The target is a bacterial Nudix hydrolase domain-containing protein.

Target sequence: MIPIRCKTVSGVALSTIDGETKLLVMKRVKGGFWCHVAGTVEAGETGWQTIIREFGEETGIRVCELYTAHYLEQFYESASNTVEVVPVFVVYCPPNQVVTLNDEHTEYRWCTLAEAKALVSFPGQQALYDHLWHYFVENSPSALMRVAMTP

Starting nanobody, numbered sequentially along its chain: QVQLQESGGGLVQPGGSLTLSCAASGYTYGAISMGWFRQAPGKENEGVAAIVVNNGITTYADSVKGRFTISRDNAKDTVYLRMNSLKPEDTAIYYCASIHIRGSYYDFYDYWGQGTQVTVSS

Co-folded model of the target and the binder:
């Protein structure tokens, strides 16, 4: 039996930057690698509450329009003998969304699909970005995936 | 466990060159990034250079750009820091670090070497 762990969520913000749809990636202070917003679910939080908090903390983005991505980042982690599962969210932002980083990241970039895939470290992130581009940029997302952000 | 062994430190004249190496051993699977930090007497620990394992993206502190080059030999789990045009202000203990996944792509822990002294003086 291989345990499944689901203690982290992640999210990808989309904005129109100078007339072109882009997604947000940030360079981590620790290790210097690029990724999108993510964080651990804290006691008493739902997954969608967690991602809203993480966006505020990491990027200063106030989440107003949130969807589940209908996608789970997942991989087998051999050191712990676990399957890691990370629920993914999509945030639609106003055009030219302003970003204010906290001390966890040194820089950010609004990327085209190709740019984001070249910057990130994991094949699963590249696959995720293809999925998001198809369903959330090239097409409109299903209303069933919209998160009702109410108590 | 991952163990990191630095080598290549020493005394060098201003304008000189050194190459540091860091050999990783033990359980090295899952390393995301390897890099170098330094601490000069009376100063805070400073990131010097880092390399992302699977795509080779590098990062340098502004103070070393153009003078230092980080590289990695994947076959040997060894990272190198080639330091050229050394200045007295580069004098520090240089530490190797390896950043590893802790259960997800977004939760990490790090391993550190014991450090190697680099002294740049006349």
């Amino acid at each position: 039996m291989i345990p499944i762990r689901c203690k982290t969520v992640s999210g990808v913000a989309l904005s129109t930057i100078d007339g072109e749809t882009k997604l947000l990636v940030m360079k981590r202070v620790k290790g210097g690698f690029w990724c999108h917003v993510a964080g651990t679910v804290e006691a008493g939080e739902t997954g969608w509450q967690t991602i809203i908090r993480e966006f505020g903390e990491e990027t200063g983005i106030r989440v107003c329009e949130l969807y589940t991505a209908h996608y789970l980042e997942q991989f087998y982690e051999s050191a712990s003998n676990t399957v890691e599962v990370v629920p993914v969210f999509v945030v639609y932002c106003p055009p030219n969304q302003v970003v204010t980083l906290n001390d966890e990241h040194t820089e950010y970039r609004w990327c085209t699909l190709a740019e984001a895939k070249a910057l990130v470290s994991f094949p699963g992130q590249q696959a995720l970005y293809d999925h998001l581009w198809h369903y959330f940029v090239e097409n409109s997302p299903s209303a069933l995936m919209r998160v009702a952000m109410t108590p | 466990q991952v163990q990191l062994q630095e080598s290549g430190g020493g005394l060098v004249q201003p304008g000189g060159s050194l190459t540091l190496s860091c050999a990783a051993s033990g359980y090295t699977y899952g390393a995301i990034s390897m890099g170098w930090f330094r601490q000069a007497p009376g100063k805070e620990n400073e990131g010097v250079a880092a390399i992302v394992v699977n795509n080779g993206i590098t990062t340098y502190a502004d103070s070393v750009k153009g003078r230092f080059t980080i590289s990695r030999d994947n076959a040997k789990d060894t990272v190198y820091l080639r330091m050229n045009s050394l200045k007295p202000e580069d004098t520090a203990i240089y530490y190797c670090a390896s950043i590893h996944i802790r259960g997800s792509y977004y939760d990490f822990y790090d391993y550190w070497g014991q450090g190697t002294q680099v002294t740049v003086s006349s």

All structures and binding changes here are computed, reflecting how a model judges each variant's interface; none is measured.

## Mutant 1: Val52 to Tyr, Tyr105 to Val

Binder Val52, in CDR2, packs against target Phe33, while Tyr105, in CDR3, rests on target Phe75 and Phe122. Predicted affinity falls sharply, and the model cannot place the binder with confidence. Tyrosine may be too bulky beside Phe33, or valine may fit poorly at 105. The starting design remains the reference, the best so far.

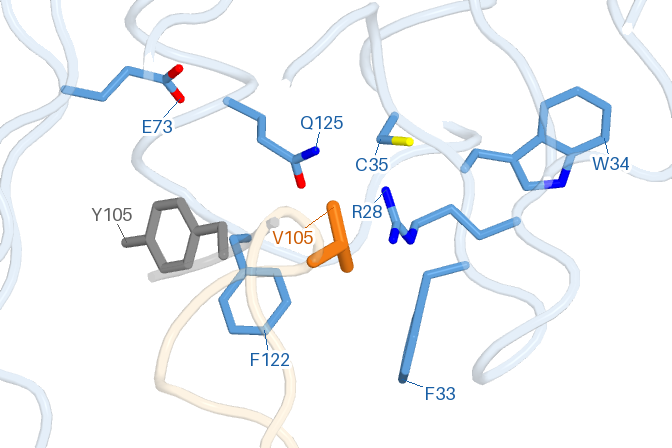
Binder Tyr105 to Val near target Phe33, Glu73 and Phe122, with the old side chain gray, the new one orange and target residues blue. Throughout, dashed lines are the polar contacts of just the one model drawn; the description keeps to bonds found in a majority of the models.

## Mutant 2: Gly30 to Asn, Phe108 to His

Gly30, in CDR1, has no steady contact, and Phe108, in CDR3, lies against target Arg28 and Phe33. The pair is predicted to strengthen binding and becomes the reference. His108 keeps both partners, while Asn30 grazes target Glu77 and Ala79. Histidine preserves a flat ring but adds polarity, which may suit a partly charged, partly aromatic patch, though either substitution could be responsible.

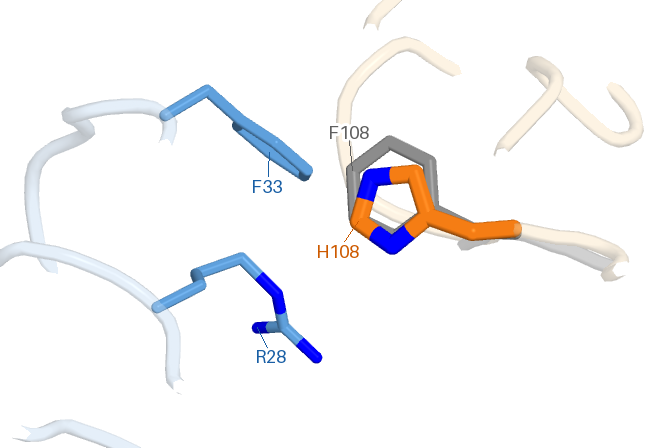
Phe108 to His beside target Arg28 and Phe33.

## Mutant 3: Ile101 to Lys, Tyr105 to Pro

Both original CDR3 residues touch target Phe122, and Tyr105 also touches target Phe75. The result is a large predicted loss, with no reliable pose. Lysine may bring a charge where a hydrophobic side chain fits better, but this mutant cannot separate that effect from the proline's.

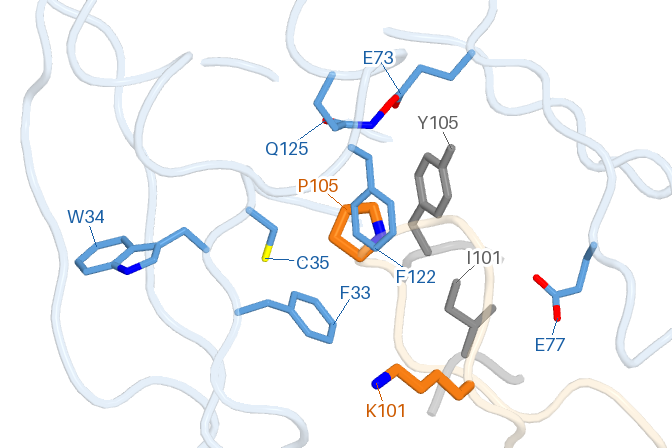
Ile101 to Lys and Tyr105 to Pro near target Phe33, Glu77 and Phe122.

## Mutant 4: Asn55 to Val, Gly103 to Lys

Asn55, in CDR2, hydrogen-bonds to the backbone of Leu119 in a target helix. Gly103, in CDR3, only brushes target Arg5, Phe75, Glu77, Ser80 and Glu84. By the model, this mutant is far less likely to bind, and its placement is uncertain. Valine has no side-chain group for hydrogen bonding, a plausible cause, although lysine near Arg5 might also be unfavorable.

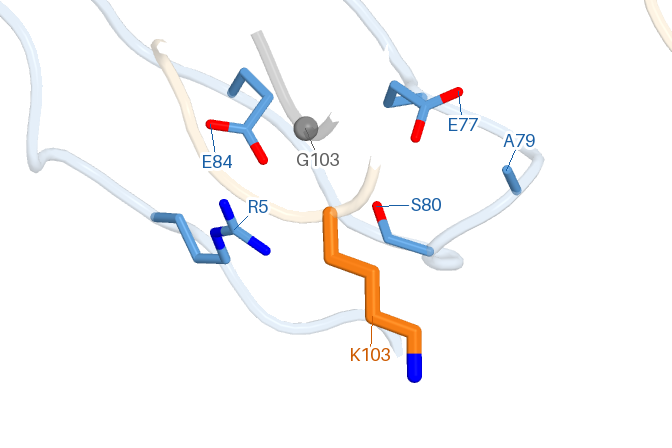
Gly103 to Lys, overlaid on the reference pose, near target Arg5, Glu77 and Glu84.

## Mutant 5: Asn54 to Gly, Tyr105 to Pro

Asn54, in CDR2, hydrogen-bonds to the backbone of target Ser121, and Tyr105 sits on target Phe75 and Phe122. Predicted affinity rises, making this the reference. Gly54 gives up the contact, but binder Ile32 now packs against Ser121, and Pro105 keeps both phenylalanines. Proline offers a nonpolar ring and may stiffen CDR3, while glycine may let CDR2 settle differently. Since proline is tolerated here, Lys101 becomes the likelier cause of the loss in mutant 3.

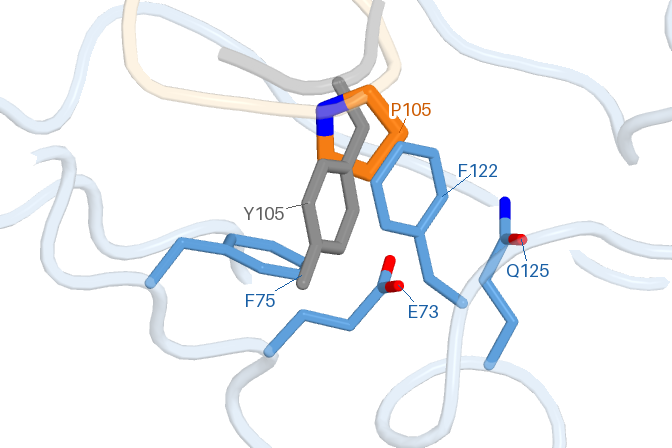
Tyr105 to Pro beside target Phe75 and Phe122.

## Mutant 6: Ile101 to Lys, Gly103 to Phe

Ile101 now packs against target Glu77 and Phe122, and Gly103 lightly touches target Phe75, Glu77, Thr82 and Glu84. The combination is predicted to be strongly deleterious, and no convincing complex emerges. Lysine might in principle pair with Glu77, but any such attraction apparently fails to rescue this mutant. The phenylalanine's own effect cannot be read.

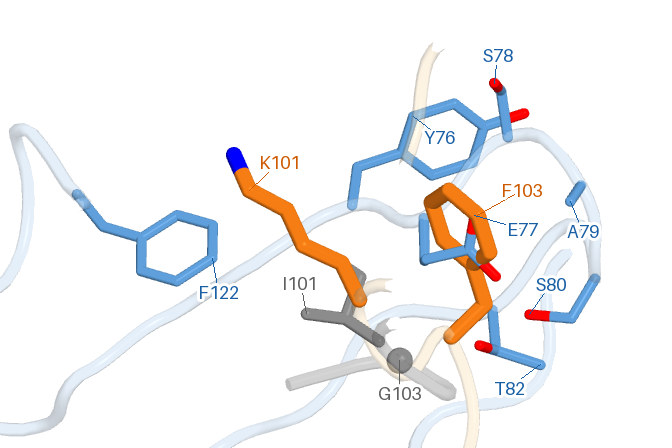
Ile101 to Lys and Gly103 to Phe, overlaid on the reference pose, near target Glu77, Thr82 and Phe122.

## Mutant 7: Ile99 to Val, Gly103 to Phe

Ile99, in CDR3, leans on target Lys30, while Gly103 skims the surface around target Thr82 and Glu84. Binding is predicted to weaken greatly, leaving the pose unresolved. Valine is one carbon shorter than isoleucine and may pack less well against the lysine's hydrocarbon stem. Again, the effect of Phe103 is entangled with its partner's.

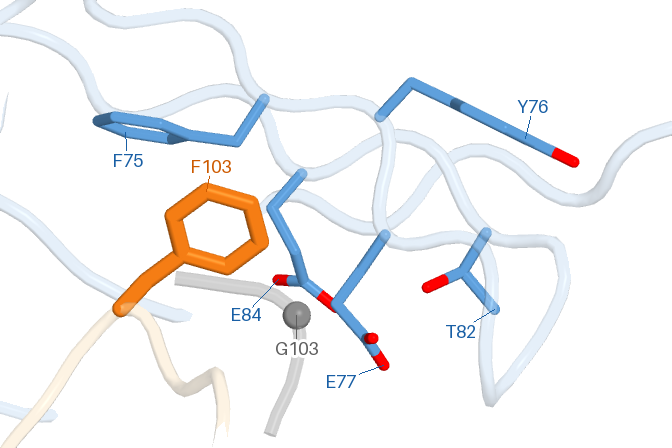
Gly103 to Phe, overlaid on the reference pose, near target Phe75, Glu77, Thr82 and Glu84.

## Mutant 8: Tyr29 to Ser, Ile32 to Val

In CDR1, Tyr29 packs against and hydrogen-bonds to target Ser78, and Ile32 contacts target Phe33, Ser121 and Phe122. Predicted affinity drops steeply, and the model finds no dependable arrangement. Both substitutions shorten a side chain, so they probably leave gaps at the target's Ser78 loop, its aromatic patch, or both.

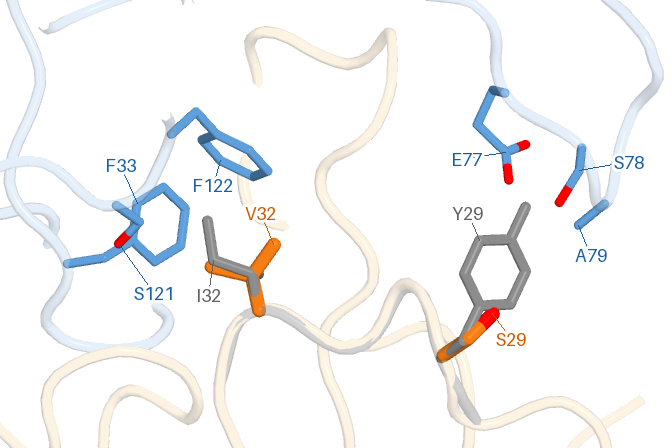
Tyr29 to Ser and Ile32 to Val, overlaid on the reference pose, near target Phe33, Ser78 and Phe122.

## Mutant 9: Val53 to Thr, Ile101 to Lys

Val53, in CDR2, makes no steady contact, whereas Ile101 lies against target Glu77 and Phe122. This mutant is much less likely to bind, by the model, which cannot settle on a pose. Threonine is close to valine in shape, so suspicion falls mainly on the lysine, whose charge would be costly to bury beside an aromatic ring.

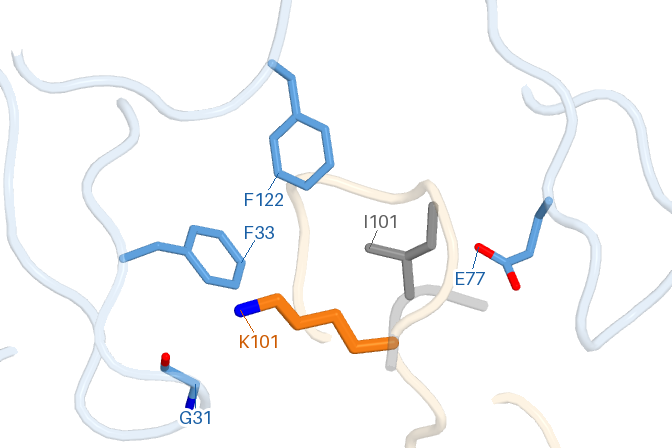
Ile101 to Lys near target Phe33, Glu77 and Phe122.

## Mutant 10: Val53 to Thr, Gly54 to Ser

Neither original CDR2 residue touches the target consistently. The pair is predicted to weaken binding, so mutant 5 remains the reference. Ser54 packs against and hydrogen-bonds to target Ser121, Thr53 makes no steady contact, and binder Tyr27 loses its packing on target Ala79. A side chain at 54 may shift the binder unfavorably, consistent with the gain when Asn54 was replaced, though Thr53 could contribute. An added hydrogen bond does not guarantee a predicted gain.

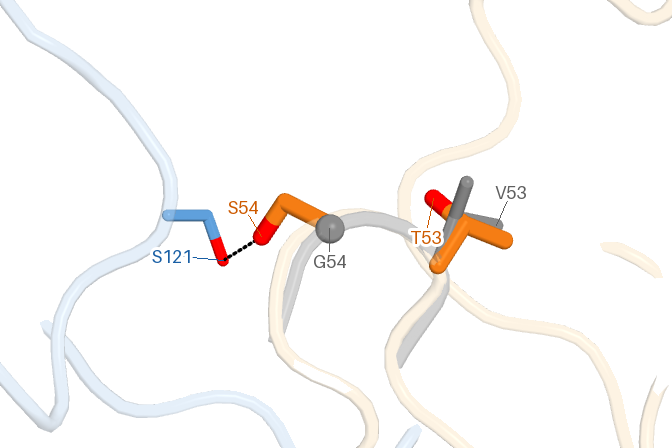
Val53 to Thr and Gly54 to Ser near target Ser121.

## Mutant 11: Gly103 to Phe, Tyr109 to Glu

Gly103 has only glancing contact with target Phe75, Glu77, Thr82 and Glu84, and Tyr109, also in CDR3, has no steady partner. These substitutions are predicted to be beneficial, and the mutant becomes the reference.

Phe103 packs against target Arg5, Ser80, Thr82 and Glu84, while Glu109 makes no steady contact. Elsewhere, binder Asp107 forms a salt bridge with Arg5 and binder Tyr106 gains target Phe75, although binder Ile32 loses target Ser121. The new ring probably covers surface that glycine left open, since even polar side chains offer carbon atoms to pack against. The losses in mutants 6 and 7 now point more toward Lys101 and Val99, unless Phe103 needs Glu109 to be tolerated.

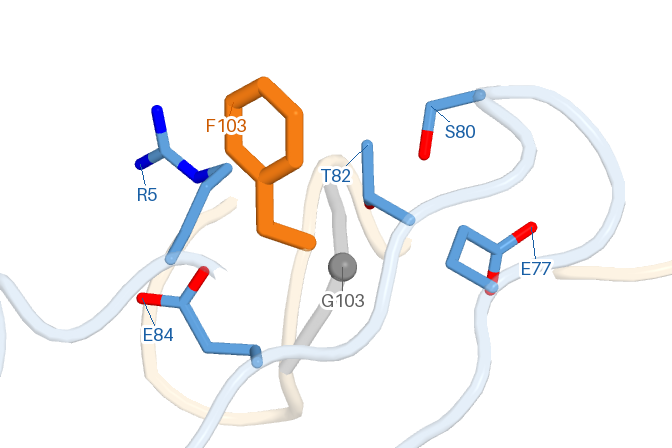
Gly103 to Phe among target Arg5, Ser80, Thr82 and Glu84.

## Mutant 12: Ile99 to Val, Ile101 to Lys

Ile99 contacts target Lys30, and Ile101 contacts target Glu77 and Phe122. A large predicted loss follows, with no trustworthy pose. Each substitution has accompanied such a loss before, and the reshaped CDR3 does not rescue the pair, perhaps because it still relies on these isoleucines for packing.

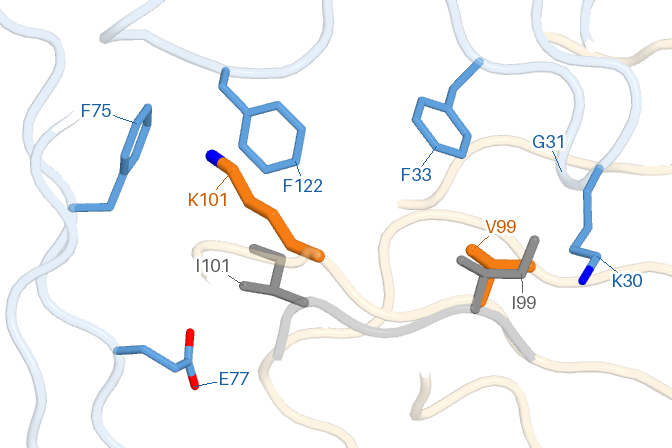
Ile99 to Val and Ile101 to Lys, overlaid on the reference pose, near target Lys30, Glu77 and Phe122.

## Mutant 13: Gly54 to Ser, Ile101 to Lys

Gly54 has no steady partner, while Ile101 sits against target Glu77 and Phe122. Predicted affinity falls a long way, and the binder's position becomes uncertain. Ser54 still allowed a pose in mutant 10, whereas every mutant carrying Lys101 lacks a reliable one, so the lysine is the probable main cause.

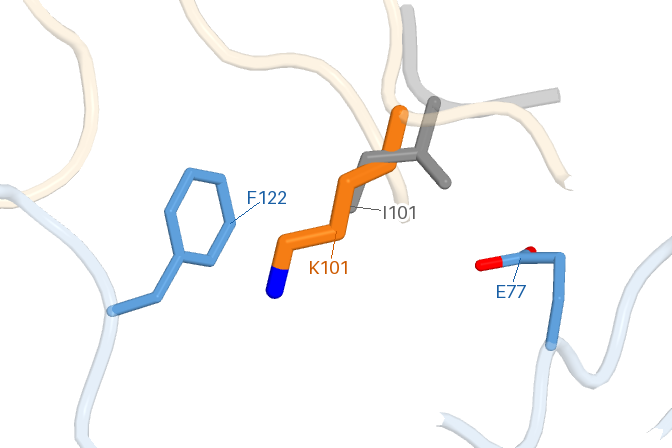
Ile101 to Lys, overlaid on the reference pose, beside target Glu77 and Phe122.

## Mutant 14: Asn55 to Ile, Asp110 to Tyr

Asn55 hydrogen-bonds to the backbone of target Leu119, and Asp110, in CDR3, packs against target Lys30 and forms a salt bridge with it. The model predicts much weaker binding and offers no confident complex. Isoleucine cannot supply that hydrogen bond, and tyrosine lacks the negative charge. Either loss could matter, and the first echoes mutant 4.

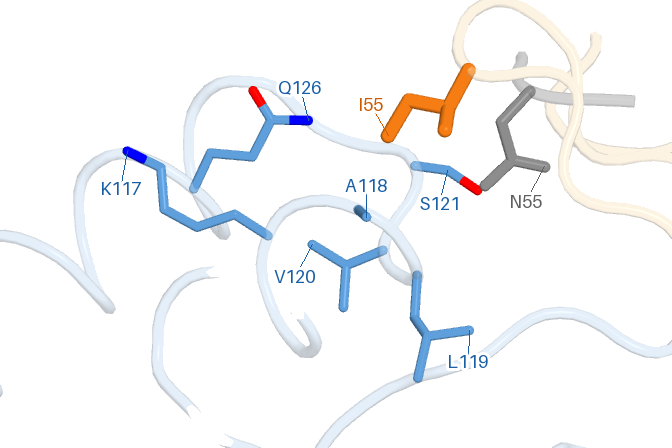
Asn55 to Ile near target Ala118, Leu119 and Val120.

## Mutant 15: Arg102 to Thr, Phe103 to Gly

In CDR3, Arg102 grazes target Glu77 and Ser80, while Phe103 packs against target Arg5, Ser80, Thr82 and Glu84. The change is predicted to be deleterious. Thr102 only brushes Arg5, and Gly103 makes faint contact with Arg5, Glu77 and Glu84. Binder Asn30 loses a hydrogen bond to target Glu77, binder Ile101 loses its packing there, and binder Tyr106 loses target Phe75. Removing the ring while Glu109 stays supports a role for Phe103 in seating the loop, though the loss of Arg102 may also count.

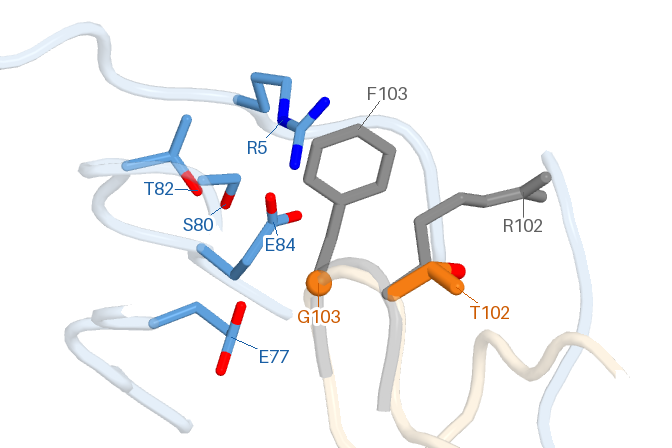
Arg102 to Thr and Phe103 to Gly near target Arg5, Glu77 and Glu84.

## Mutant 16: Ser33 to Ala, Ser104 to Glu

Binder Ser33, in CDR1, packs against target Gly31 and hydrogen-bonds to its backbone. Ser104, in CDR3, touches target Phe75 and Glu84. Binding is predicted to weaken severely, with no well-defined pose. Alanine removes the hydrogen-bonding hydroxyl, and glutamate may be crowded or repelled by Glu84; the two explanations cannot be separated.

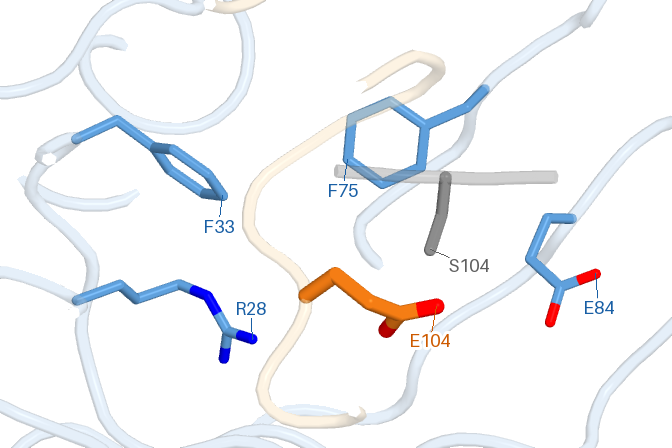
Ser104 to Glu, overlaid on the reference pose, near target Phe75 and Glu84.

## Mutant 17: Thr59 to Met, Phe103 to Leu

Thr59, in CDR2, packs against and hydrogen-bonds to target Lys27, and Phe103 covers target Arg5, Ser80, Thr82 and Glu84. The predicted loss is large, and the model cannot dock the binder reliably. Methionine lacks threonine's hydroxyl, and leucine lacks a flat ring. Since even glycine at 103 allows a pose, losing the ring alone seems insufficient, suggesting a problem with Met59 or with leucine's branched shape.

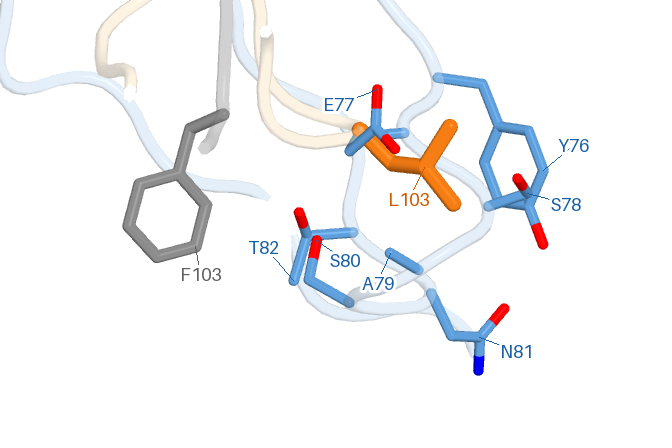
Phe103 to Leu, overlaid on the reference pose, near target Glu77, Ser80 and Thr82.

## What the predictions favor

The best design overall is mutant 11, which has a confidently modelled interface and far higher predicted affinity than the start. It carries Gly30 to Asn, Asn54 to Gly, Gly103 to Phe, Tyr105 to Pro, Phe108 to His and Tyr109 to Glu. These arrived in pairs, so individual credit remains uncertain.

Final sequence: QVQLQESGGGLVQPGGSLTLSCAASGYTYNAISMGWFRQAPGKENEGVAAIVVGNGITTYADSVKGRFTISRDNAKDTVYLRMNSLKPEDTAIYYCASIHIRFSPYDHEDYWGQGTQVTVSS

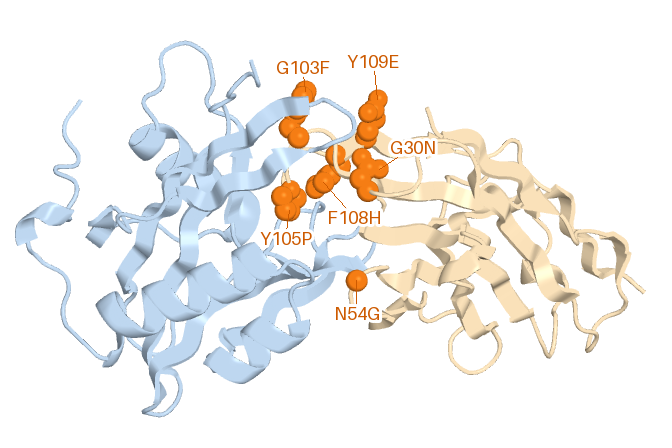
The whole final complex, with the target pale blue, the binder pale orange and side chains that differ from the start as orange spheres.

The predictions favor nonpolar packing on the target's Phe33, Phe75 and Phe122, supplied by binder Ile32, Val52, Ile101 and Pro105. They also favor rings at neighboring sites: binder Phe103 over target Arg5, Ser80, Thr82 and Glu84, and binder His108 against target Arg28 and Phe33. Binder Tyr106, never substituted, packs broadly and hydrogen-bonds to target His36, Glu73 and Gln125.

Around this core, the favored design matches polar groups to specific partners. Binder Asp107 and Asp110 pair with target Arg5 and Lys30, respectively, and binder Ile99 packs along that lysine. Binder Ser33 and Asn55 hydrogen-bond to the target backbone at Gly31 and Leu119, while binder Tyr27, Asn30 and Thr59 bond to target Ser78, Glu77 and Lys27, in that order. Small residues appear to suit binder positions 54 and 104, with glycine preferred at 54.

The predictions argue most consistently against lysine at binder position 101. With less certainty, they disfavor shortening the binder's isoleucines at 32 and 99, enlarging Val52, placing an acid at 104, and removing the polar groups at 33, 55, 59 and 110.